# Reading a helical binder site on an exonuclease-domain protein, change by change

The most distinctive residue of this site is a phenylalanine that the target presents on a helix, with a leucine from a neighboring helix also in reach of the binder. Around them lie lysines, glutamates and stretches of exposed backbone, so a binder has to combine greasy contacts with well-placed polar ones. The target is the exonuclease domain-containing protein from Candidatus Moranbacteria bacterium, and the binder is a 71-residue minibinder. Everything below, structures and outcomes alike, was computed; no assay was run.

Target sequence: MKECILKPFSDDVVFFDAEFTGHDIVNDQLMSIGMVSLDGNREIYFELQYDENQVSEWVRENVVPHLTEEKISREDACERINMFCGNSEPHLVATVNHYDMAFWHKLFTGKKEPIHSIPIDFASMLFAVGLTPAREVRGKKKNFYAQFGIDLDAYQIHNALDDAKLMRDLYIKLSELSE

Starting binder sequence: DEELLRFAADALEILQRYSKSGDPDVRRAARREVVRIHRRMVNRAGEPGTVSPEFQAVSNEFFDLAVSIRR

Predicted structure:
């Protein structure tokens, strides 16, 4: 294989995950965002104001019960993200990231984004290192994570911050195996 | 399955010896094989069915070995 000009497992990353009312990029809305820094010392979690009528039945049954905080405005969400990112302009890492990035860009419409223009798709990173794509791994997640010494039961499913932390933990394990 | 586990267990003993070689090229080659076998075990663990305690223990040893090899 020819020399690759891109280097995996960059240090200039932050991890994020979001929950949405559904997968209609035009009409659906962000419900929550979780972010964690690579070193684990900074994290944010918040829930956004959304239209209750847009919540799908699956989301109402599986996501909404975990949304227990006062909802904040788009402007407040952007301000918190700006404070989290600071001036470092990190690359955002998310799993199957095209939905997450689309809703992220909607959130920041008309504003300068505090991130590098190149996002990183964690599902594609798994594929590149020869691991089953994240969708199939989710079907047997506990056994998969156990091979890296990660206890999936320590994480709350459908919680955006916990999902971001799980992604960070696996990213670090994979970086330890890389050369 | 049992074939992968038996292969991995046999390979582990050999790879542990090569991982301690004074030759950095030998250590790097051993490390690549340790990582490749661990990856196969990870992908097998993600398939339907249960992972035996022995499979898990050998998989853990492969991960720990890969991290420990001096580059």
């Amino acid at each position: 294989m020819k020399e690759c000009i891109l280097k995996p497992f960059s240090d200039d990353v932050v991890f994020f995950d979001a929950e949405f009312t559904g997968h209609d990029i035009v009409n659906d809305q962000l419900m929550s965002i979780g972010m964690v820094s690579l070193d684990g010392n900074r994290e944010i979690y918040f829930e956004l104001q959304y239209d209750e009528n847009q919540v799908s039945e699956w989301v109402r049954e599986n996501v909404v019960p975990h949304l227990t905080e006062e909802k904040i405005s788009r402007e407040d969400a952007c301000e918190r993200i700006n404070m989290f990112c600071g001036n470092s302009e990190p690359h955002l890492v998310a799993t199957v990231n095209h939905y997450d990035m689309a809703f992220w860009h909607k959130l920041f419409t008309g504003k300068k984004e505090p991130i590098h223009s190149i996002p990183i798709d964690f599902a594609s990173m798994l594929f590149a290192v020869g691991l089953t794509p994240a969708r199939e791994v989710r079907g047997k997640k506990k056994n998969f994570y156990a091979q890296f010494g990660i206890d999936l039961d320590a994480y709350q499913i459908h919680n955006a911050l916990d999902d971001a932390k799980l992604m960070r933990d696996l990213y670090i394990k994979l970086s330890e195996l890389s050369e | 399955d049992e074939e992968l586990l038996r292969f991995a267990a046999d390979a582990l003993e050999i790879l542990q010896r090569y991982s301690k070689s004074g030759d950095p090229d030998v250590r790097r080659a051993a490390r690549r094989e340790v990582v490749r076998i661990h990856r196969r075990m990870v992908n097998r663990a993600g398939e339907p069915g249960t992972v035996s305690p022995e499979f898990q223990a050998v998989s853990n040893e492969f991960f720990d070995l890969a991290v420990s090899i001096r580059r």

The phenylalanine is the target's Phe148 and the leucine its Leu177. In the starting model, the binder's helix 2 supplied Arg31, His38, Arg39, Val42, Asn43 and Ala45, while helix 3 supplied Gln56, Ser59 and Phe63. Loop residues Pro48, Val51 and Arg71 completed the contact. Each candidate below changed the parent sequence, meaning the best design so far, and replaced it only if predicted to be better.

## F55L and F63L

The thing to know about F55L with F63L is that the pair was predicted to weaken the interaction with the target severely. Both residues sit on binder helix 3. Phe63 had packed against the target's Phe148, Lys173 and Leu177, while Phe55 only grazed Gln147. The candidate had no reliable placement, so its new contacts can't be read. Leucine lacks an aromatic ring, which may have mattered at 63, but the pair doesn't separate the two changes.

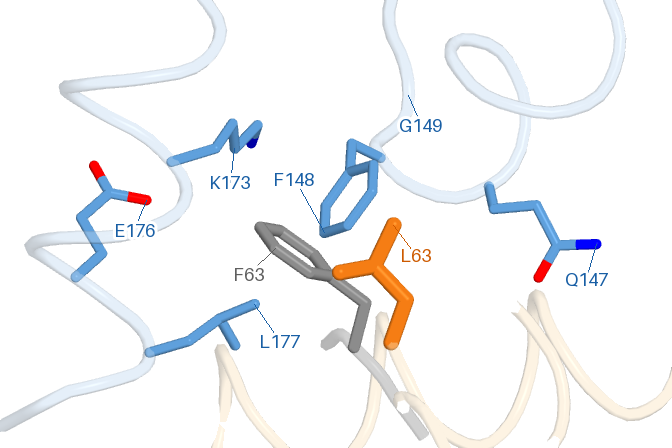
Close-up of F63L, old side chain gray and new one orange, near the target's Phe148, Lys173 and Leu177 in blue. Here and below, any dashes link polar atoms that lie close in one sampled model; some don't hold up in repeat predictions, and the text doesn't count them.

## R39G and A66I

If R39G and A66I were tested together, they should come out far behind the parent sequence, according to the model. On helix 2, the binder's Arg39 had hydrogen-bonded to the backbone of the target's Val129 and lain against Val129, Gly130 and Leu131. Glycine has no side chain to do either job, a plausible reason for the loss. Ala66, on helix 3, had only brushed Leu177. The model couldn't settle the new complex.

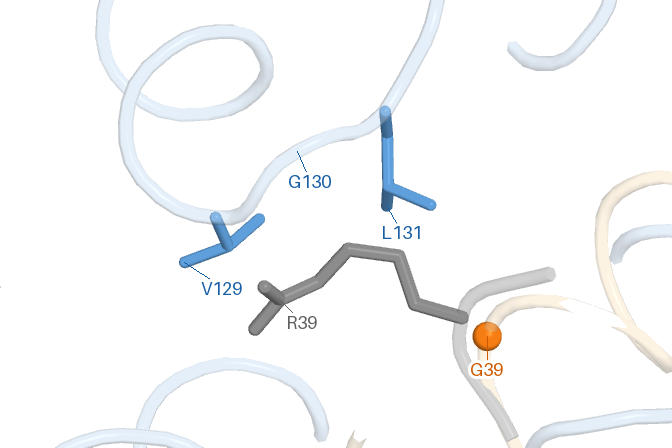
Close-up of R39G beside the target's Val129, Gly130 and Leu131.

## S59D and N60F

Summary for S59D and N60F: a large predicted setback. These neighbors sit on binder helix 3, where Ser59 had hydrogen-bonded to the target's Gln147 and Asn60 had skimmed Ala146. One change added a negative charge and the other a bulky ring. With no trustworthy pose for the candidate, the contacts don't show which one did the harm.

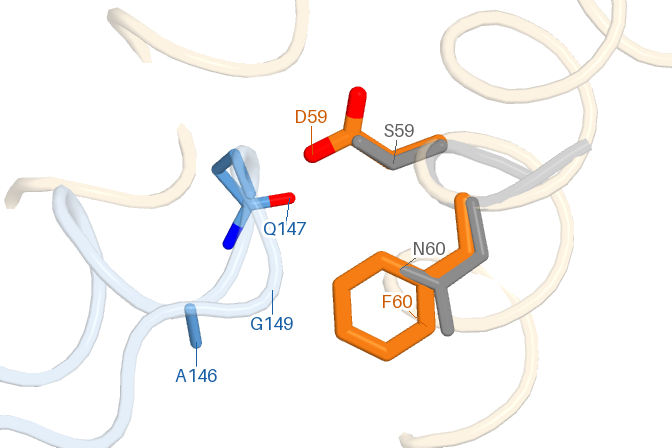
S59D and N60F laid onto the earlier design's pose, near the target's Ala146 and Gln147.

## R39A and A45N

The binder bearing R39A and A45N was predicted to stick to the target far worse than the parent sequence. Both positions are on helix 2. Alanine at 39 was too short to replace arginine's hydrogen bond to the target's Val129 backbone, which probably hurt. Ala45 had packed against Asn143 and Gln147, and asparagine there brought extra size and polarity. Again the model offered no dependable placement, so the blame stays shared.

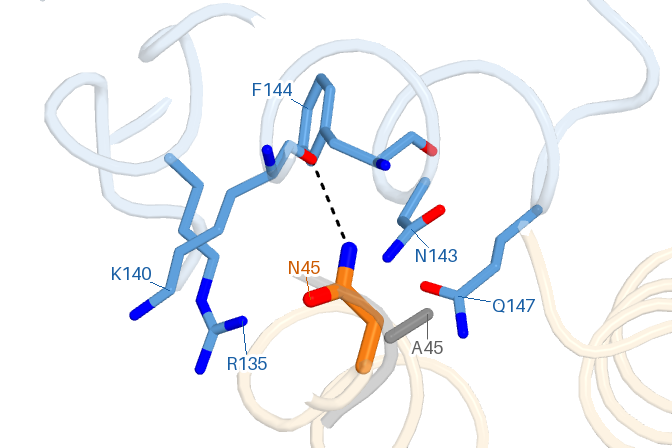
Close-up of A45N near the target's Asn143, Phe144 and Gln147.

## R31N and V42E

The thing to know about R31N with V42E is that they were predicted to weaken the interaction with the target by a wide margin. Arg31 had hydrogen-bonded to the backbone of the target's Glu176, Leu177 and Ser178 and formed a salt bridge with Glu179. One helix 2 stretch further on, Val42 had packed against Leu131, Phe144, Gln147 and Phe148. A charged glutamate suits such a greasy pocket poorly, a likely contributor, though losing Arg31 could also explain the result. No confident pose emerged.

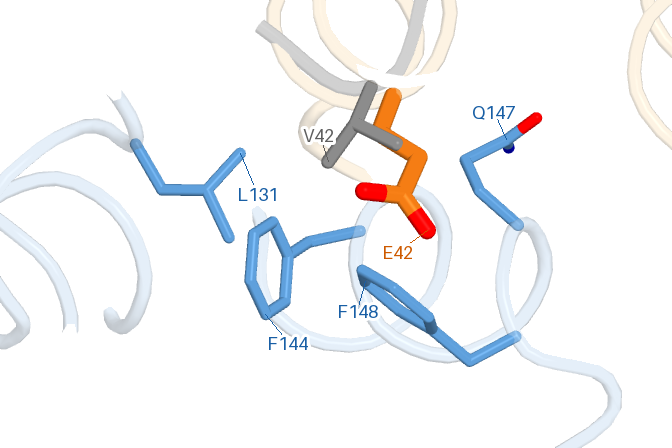
V42E laid onto the earlier design's pose, near the target's Leu131, Phe144, Gln147 and Phe148.

## E47Y and F63Q

If E47Y and F63Q were tested, they should come out far behind the parent sequence, as modelled. Glu47, at the end of helix 2, had made only marginal contact with the target's Lys140. Phe63 was still the helix 3 residue packed on Phe148, Lys173 and Leu177. Glutamine is polar and has no ring, so it probably filled that role badly. The complex wasn't confidently placed, and E47Y may have added to the damage.

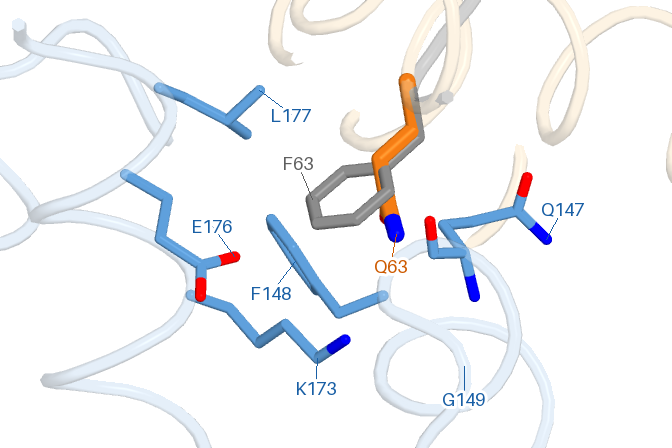
Close-up of F63Q near the target's Phe148, Lys173 and Leu177.

## V35T and N60A

Summary for V35T and N60A: a large setback, by prediction. Val35 on helix 2 had just reached the target's Leu177, and Asn60 on helix 3 had just reached Ala146. Such light contacts don't explain so heavy a loss, and the candidate's uncertain pose gave no further clue.

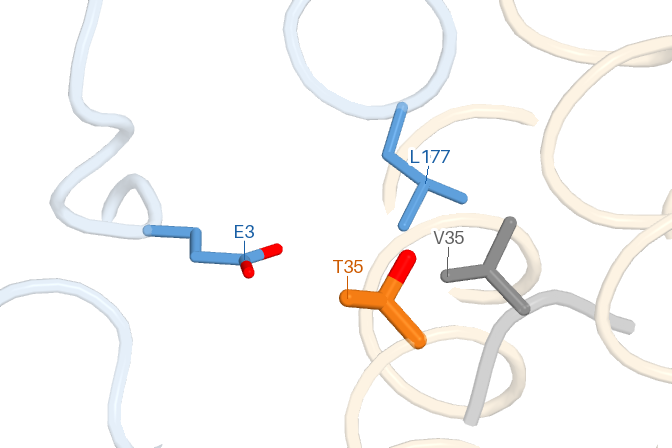
Close-up of V35T near the target's Leu177.

## P48Y and F63W

The binder bearing P48Y and F63W was predicted to stick to the target better than the parent sequence, so it became the new parent. In the loop after helix 2, Pro48 had packed on the target's Lys140; Tyr48 instead made a hydrogen bond from its backbone to Asn143. Trp63 kept the packing on Phe148, Lys173 and Leu177, consistent with a need for an aromatic ring there. Arg31 also came to pack on Leu177. Credit can't be divided between the two changes.

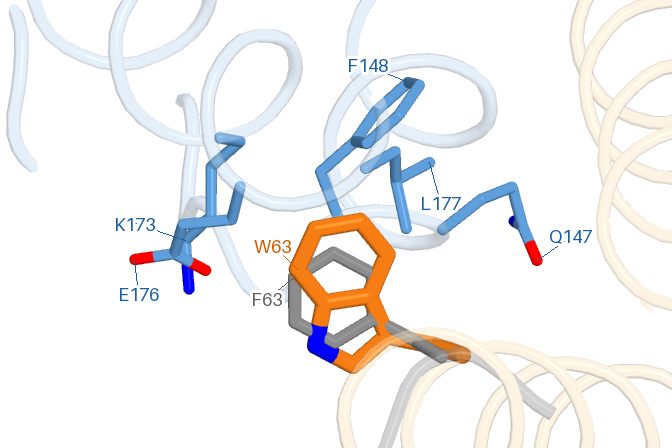
Close-up of F63W near the target's Phe148, Lys173 and Leu177.

## V42Q and S59E

The thing to know about V42Q with S59E is that the pair was predicted to weaken the interaction with the target drastically. Val42 had its greasy contacts with the target's Leu131, Phe144 and Phe148, plus Gln147, and Ser59 its hydrogen bond to Gln147. Glutamine's polarity was probably a poor match for the pocket at 42. Glutamate at 59 may have contributed too, and no firm pose was available to judge.

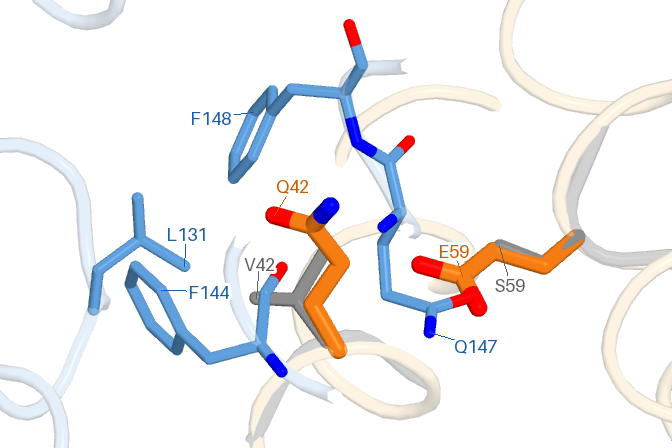
V42Q and S59E laid onto the earlier design's pose, near the target's Leu131, Phe144, Gln147 and Phe148.

## R31L and A66R

If R31L and A66R were tested, they should come out far behind the parent sequence, in the model's view. Arg31 had been packing on the target's Leu177 and hydrogen-bonding to its backbone. Leucine could offer grease but not the hydrogen bond, a reasonable explanation. Ala66 had barely met Leu177, and the effect of a large, charged arginine there remained hidden because the complex had no clear placement.

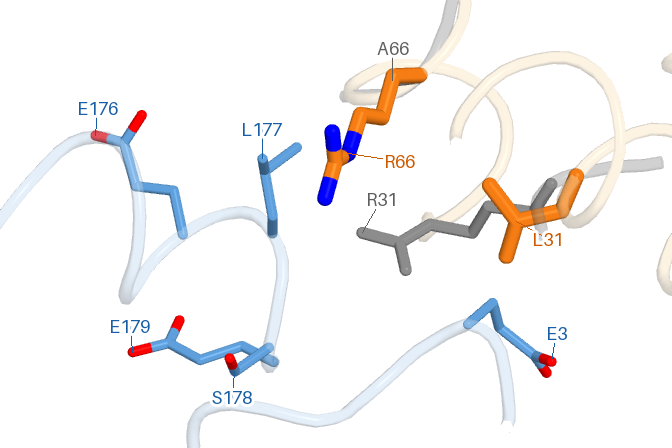
Close-up of R31L and A66R near the target's Glu176, Leu177 and Glu179.

## R32Q and W63F

Summary for R32Q and W63F: a predicted improvement, carried forward as the new parent. Position 32, on helix 2, had no steady contact with the target before or after. Phe63 held the same three partners as Trp63: Phe148, Lys173 and Leu177. Elsewhere, Arg31 gained a hydrogen bond to the backbone of Ser178, Arg71 one to the backbone of Glu176, and Glu47 one from its own backbone to Lys140. Arg31's packing on Leu177 was lost. The added polar contacts may account for the gain, but neither change can claim it.

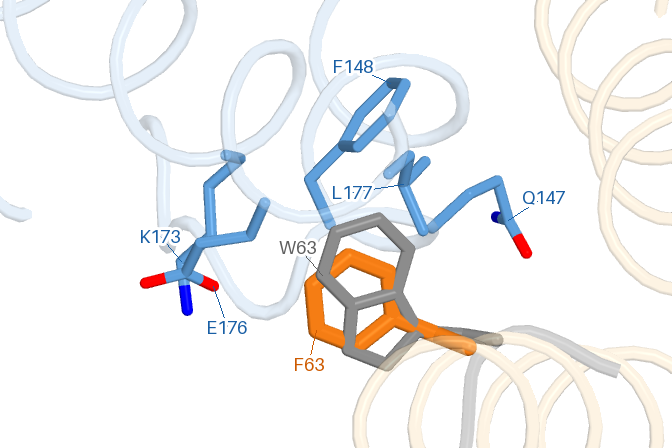
Close-up of W63F near the target's Phe148, Lys173 and Leu177.

## G46M and R71K

The binder bearing G46M and R71K was predicted to stick to the target far worse than the parent sequence. Gly46, late in helix 2, had touched the target's Lys140 and Phe144 lightly; Met46 packed on Thr132, Ala134 and Phe144. Arg39 also gained packing on Gly130. Against that, Lys71 lost the hydrogen bond Arg71 had made to the Glu176 backbone. That loss may have contributed, but it hardly accounts for the whole drop.

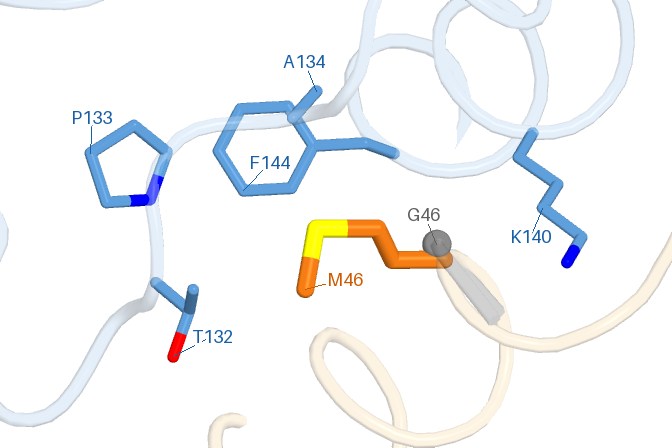
Close-up of G46M near the target's Thr132, Ala134 and Phe144.

## V42A and Y48M

The thing to know about V42A with Y48M is that the pair was predicted to strengthen the interaction with the target, and it became the parent. Ala42 gave up Leu131 but still packed on the target's Phe144, Gln147 and Phe148. Met48 kept the backbone hydrogen bond to Asn143, so that contact didn't depend on tyrosine's side chain. Val35 gained packing on Leu177, while Glu47 lost its bond to Lys140. The small, nonpolar alanine evidently still suited the pocket, though these mixed contacts don't fully explain the gain.

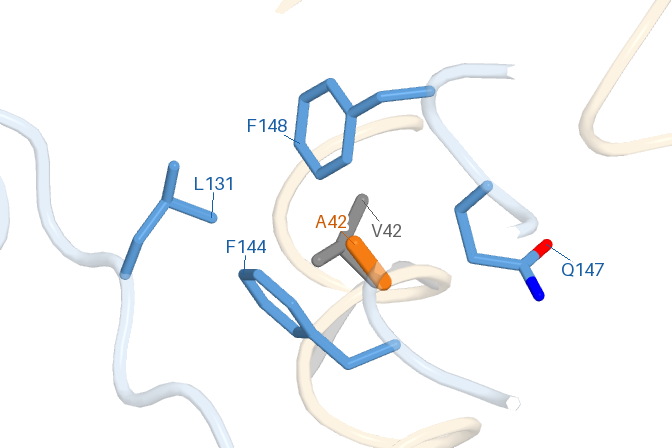
Close-up of V42A near the target's Leu131, Phe144, Gln147 and Phe148.

## F63A and A66M

If F63A and A66M were tested, they should come out far behind the parent sequence, the model suggested. Phe63 had been packing on the target's Lys173 and Leu177; Ala63 only grazed Leu177. Met66 did pack on Leu177, and Arg70 gained a hydrogen bond to the Glu176 backbone, but Arg31 and Arg71 both lost theirs. Alanine was probably too small to replace the ring, and the new methionine didn't make up for it.

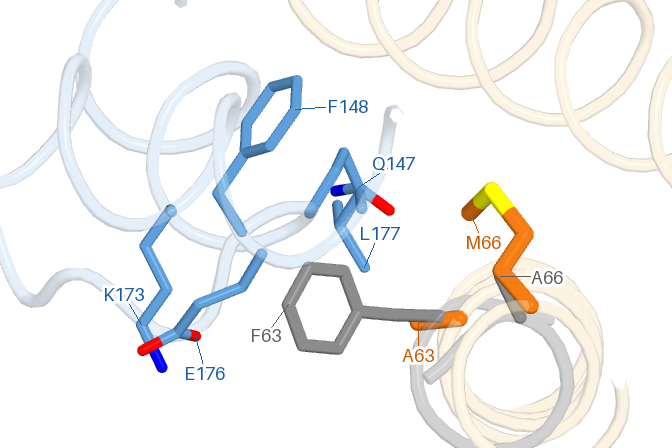
Close-up of F63A and A66M near the target's Phe148, Lys173 and Leu177.

## E13P and R39F

Summary for E13P and R39F: a plain predicted setback, less severe than many above. Glu13, on helix 1, never touched the target. Phe39 packed on Val129, Leu131, Phe148, Leu174 and Leu177, far more grease than before, but couldn't keep arginine's side-chain hydrogen bond to the Val129 backbone. That loss may have outweighed the packing. Arg31 also lost its bond to Ser178. Proline in a helix can be disruptive, so E13P isn't cleared.

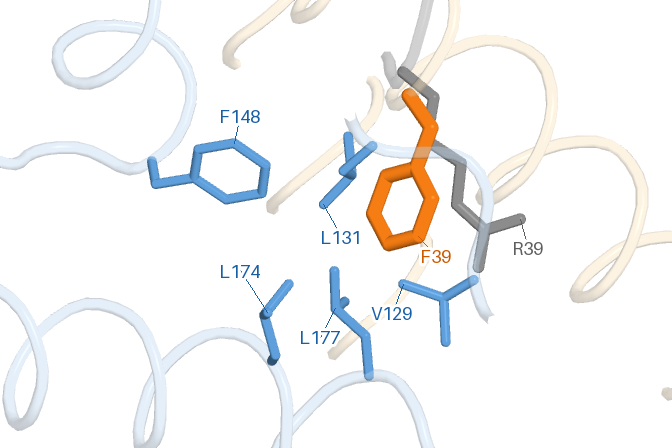
Close-up of R39F near the target's Val129, Leu131, Phe148, Leu174 and Leu177.

## A42D and A45Q

The binder bearing A42D and A45Q was predicted to stick to the target far worse than the parent sequence. Ala42 had packed on the target's Phe144, Gln147 and Phe148, and Ala45 on Asn143 and Gln147. A charge at 42 was probably unwelcome beside two phenylalanines. The larger, polar glutamine at 45 may have hurt as well, but the pose was too uncertain to tell.

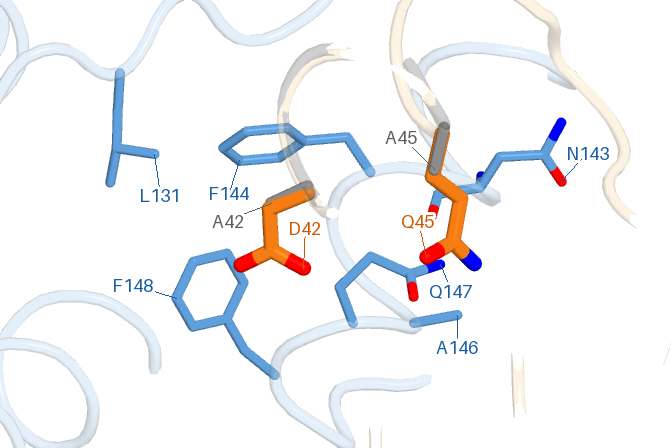
A42D and A45Q laid onto the earlier design's pose, near the target's Asn143, Phe144, Gln147 and Phe148.

## G49D and N60D

The thing to know about G49D with N60D is that the pair was predicted to leave the interaction with the target about where it was, so the parent stayed. In the loop, Asp49 formed a salt bridge with the target's Lys140, as opposite charges allow, where Gly49 had only grazed Asn143. Asp60 still just brushed Ala146. The new salt bridge brought no visible net benefit.

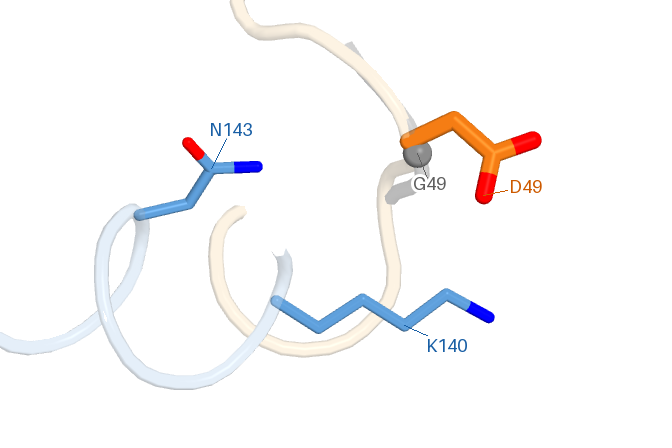
Close-up of G49D near the target's Lys140 and Asn143.

## R31A and A66F

If R31A and A66F were tested, they should come out far behind the parent sequence, by computation. Arg31 had hydrogen-bonded to the backbone of the target's Glu176, Leu177 and Ser178; Ala31 made no steady contact. Phe66 packed on Glu176 and Leu177, and Arg70 on Glu179, but Arg71 lost its bond to Glu176. The extra packing apparently didn't replace the lost polar contacts.

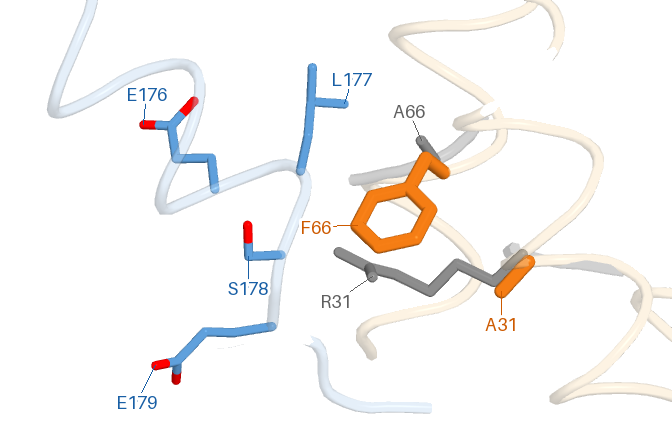
Close-up of R31A and A66F near the target's Glu176, Leu177, Ser178 and Glu179.

## The sequence that came out on top

The best design was the V42A and Y48M candidate. Relative to the start it carried R32Q, V42A and P48M, with Phe63 back in place after its spell as tryptophan. It was predicted to be far better than the starting design, and its modelled interface was confident. There, Gln32 also hydrogen-bonded to the target's Glu179.

Final binder sequence: DEELLRFAADALEILQRYSKSGDPDVRRAARQEVVRIHRRMANRAGEMGTVSPEFQAVSNEFFDLAVSIRR

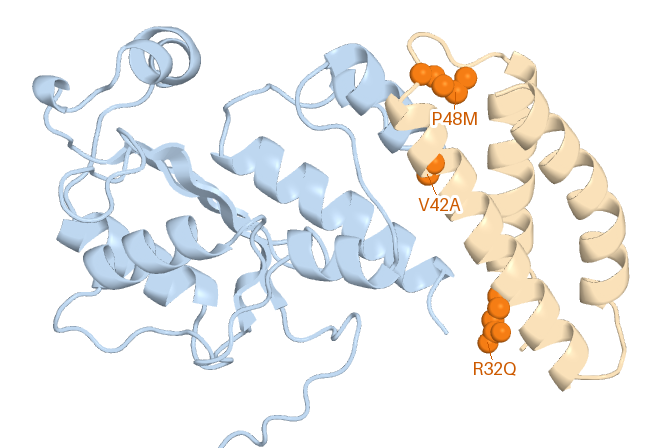
The whole final complex, target pale blue and binder pale orange, with side chains that differ from the start as orange spheres.

## What this target wants from a binder

The predictions favor an aromatic side chain at binder position 63, against the target's Lys173 and Leu177 and near Phe148. Phenylalanine and tryptophan both appeared in improved designs, while leucine, glutamine and alanine all appeared in large setbacks.

They also favor arginine at 31 and 39, where its side chain reaches the target's exposed backbone around 176 to 178 and at Val129. No replacement at either position did well, including greasy ones, though each came with a second change.

Position 42 favors a small, nonpolar residue: valine worked and alanine sat in the best design, while glutamate, glutamine and aspartate accompanied large losses. Keeping alanine at 45 and serine at 59 looks prudent, since the polar or acidic swaps tried there also fared badly, always in company.

Position 48 looks more forgiving, as its useful contact came from the backbone. The changes at 66 can't be judged alone, because each was paired with the loss of Arg31, Arg39 or Phe63. His38, Asn43, Val51 and Gln56 made contacts throughout the final model but were never varied, so their importance remains untested.

Above all, avoid putting charge or polarity into the greasy pocket, and don't assume that more packing or an added salt bridge will pay for a lost anchor.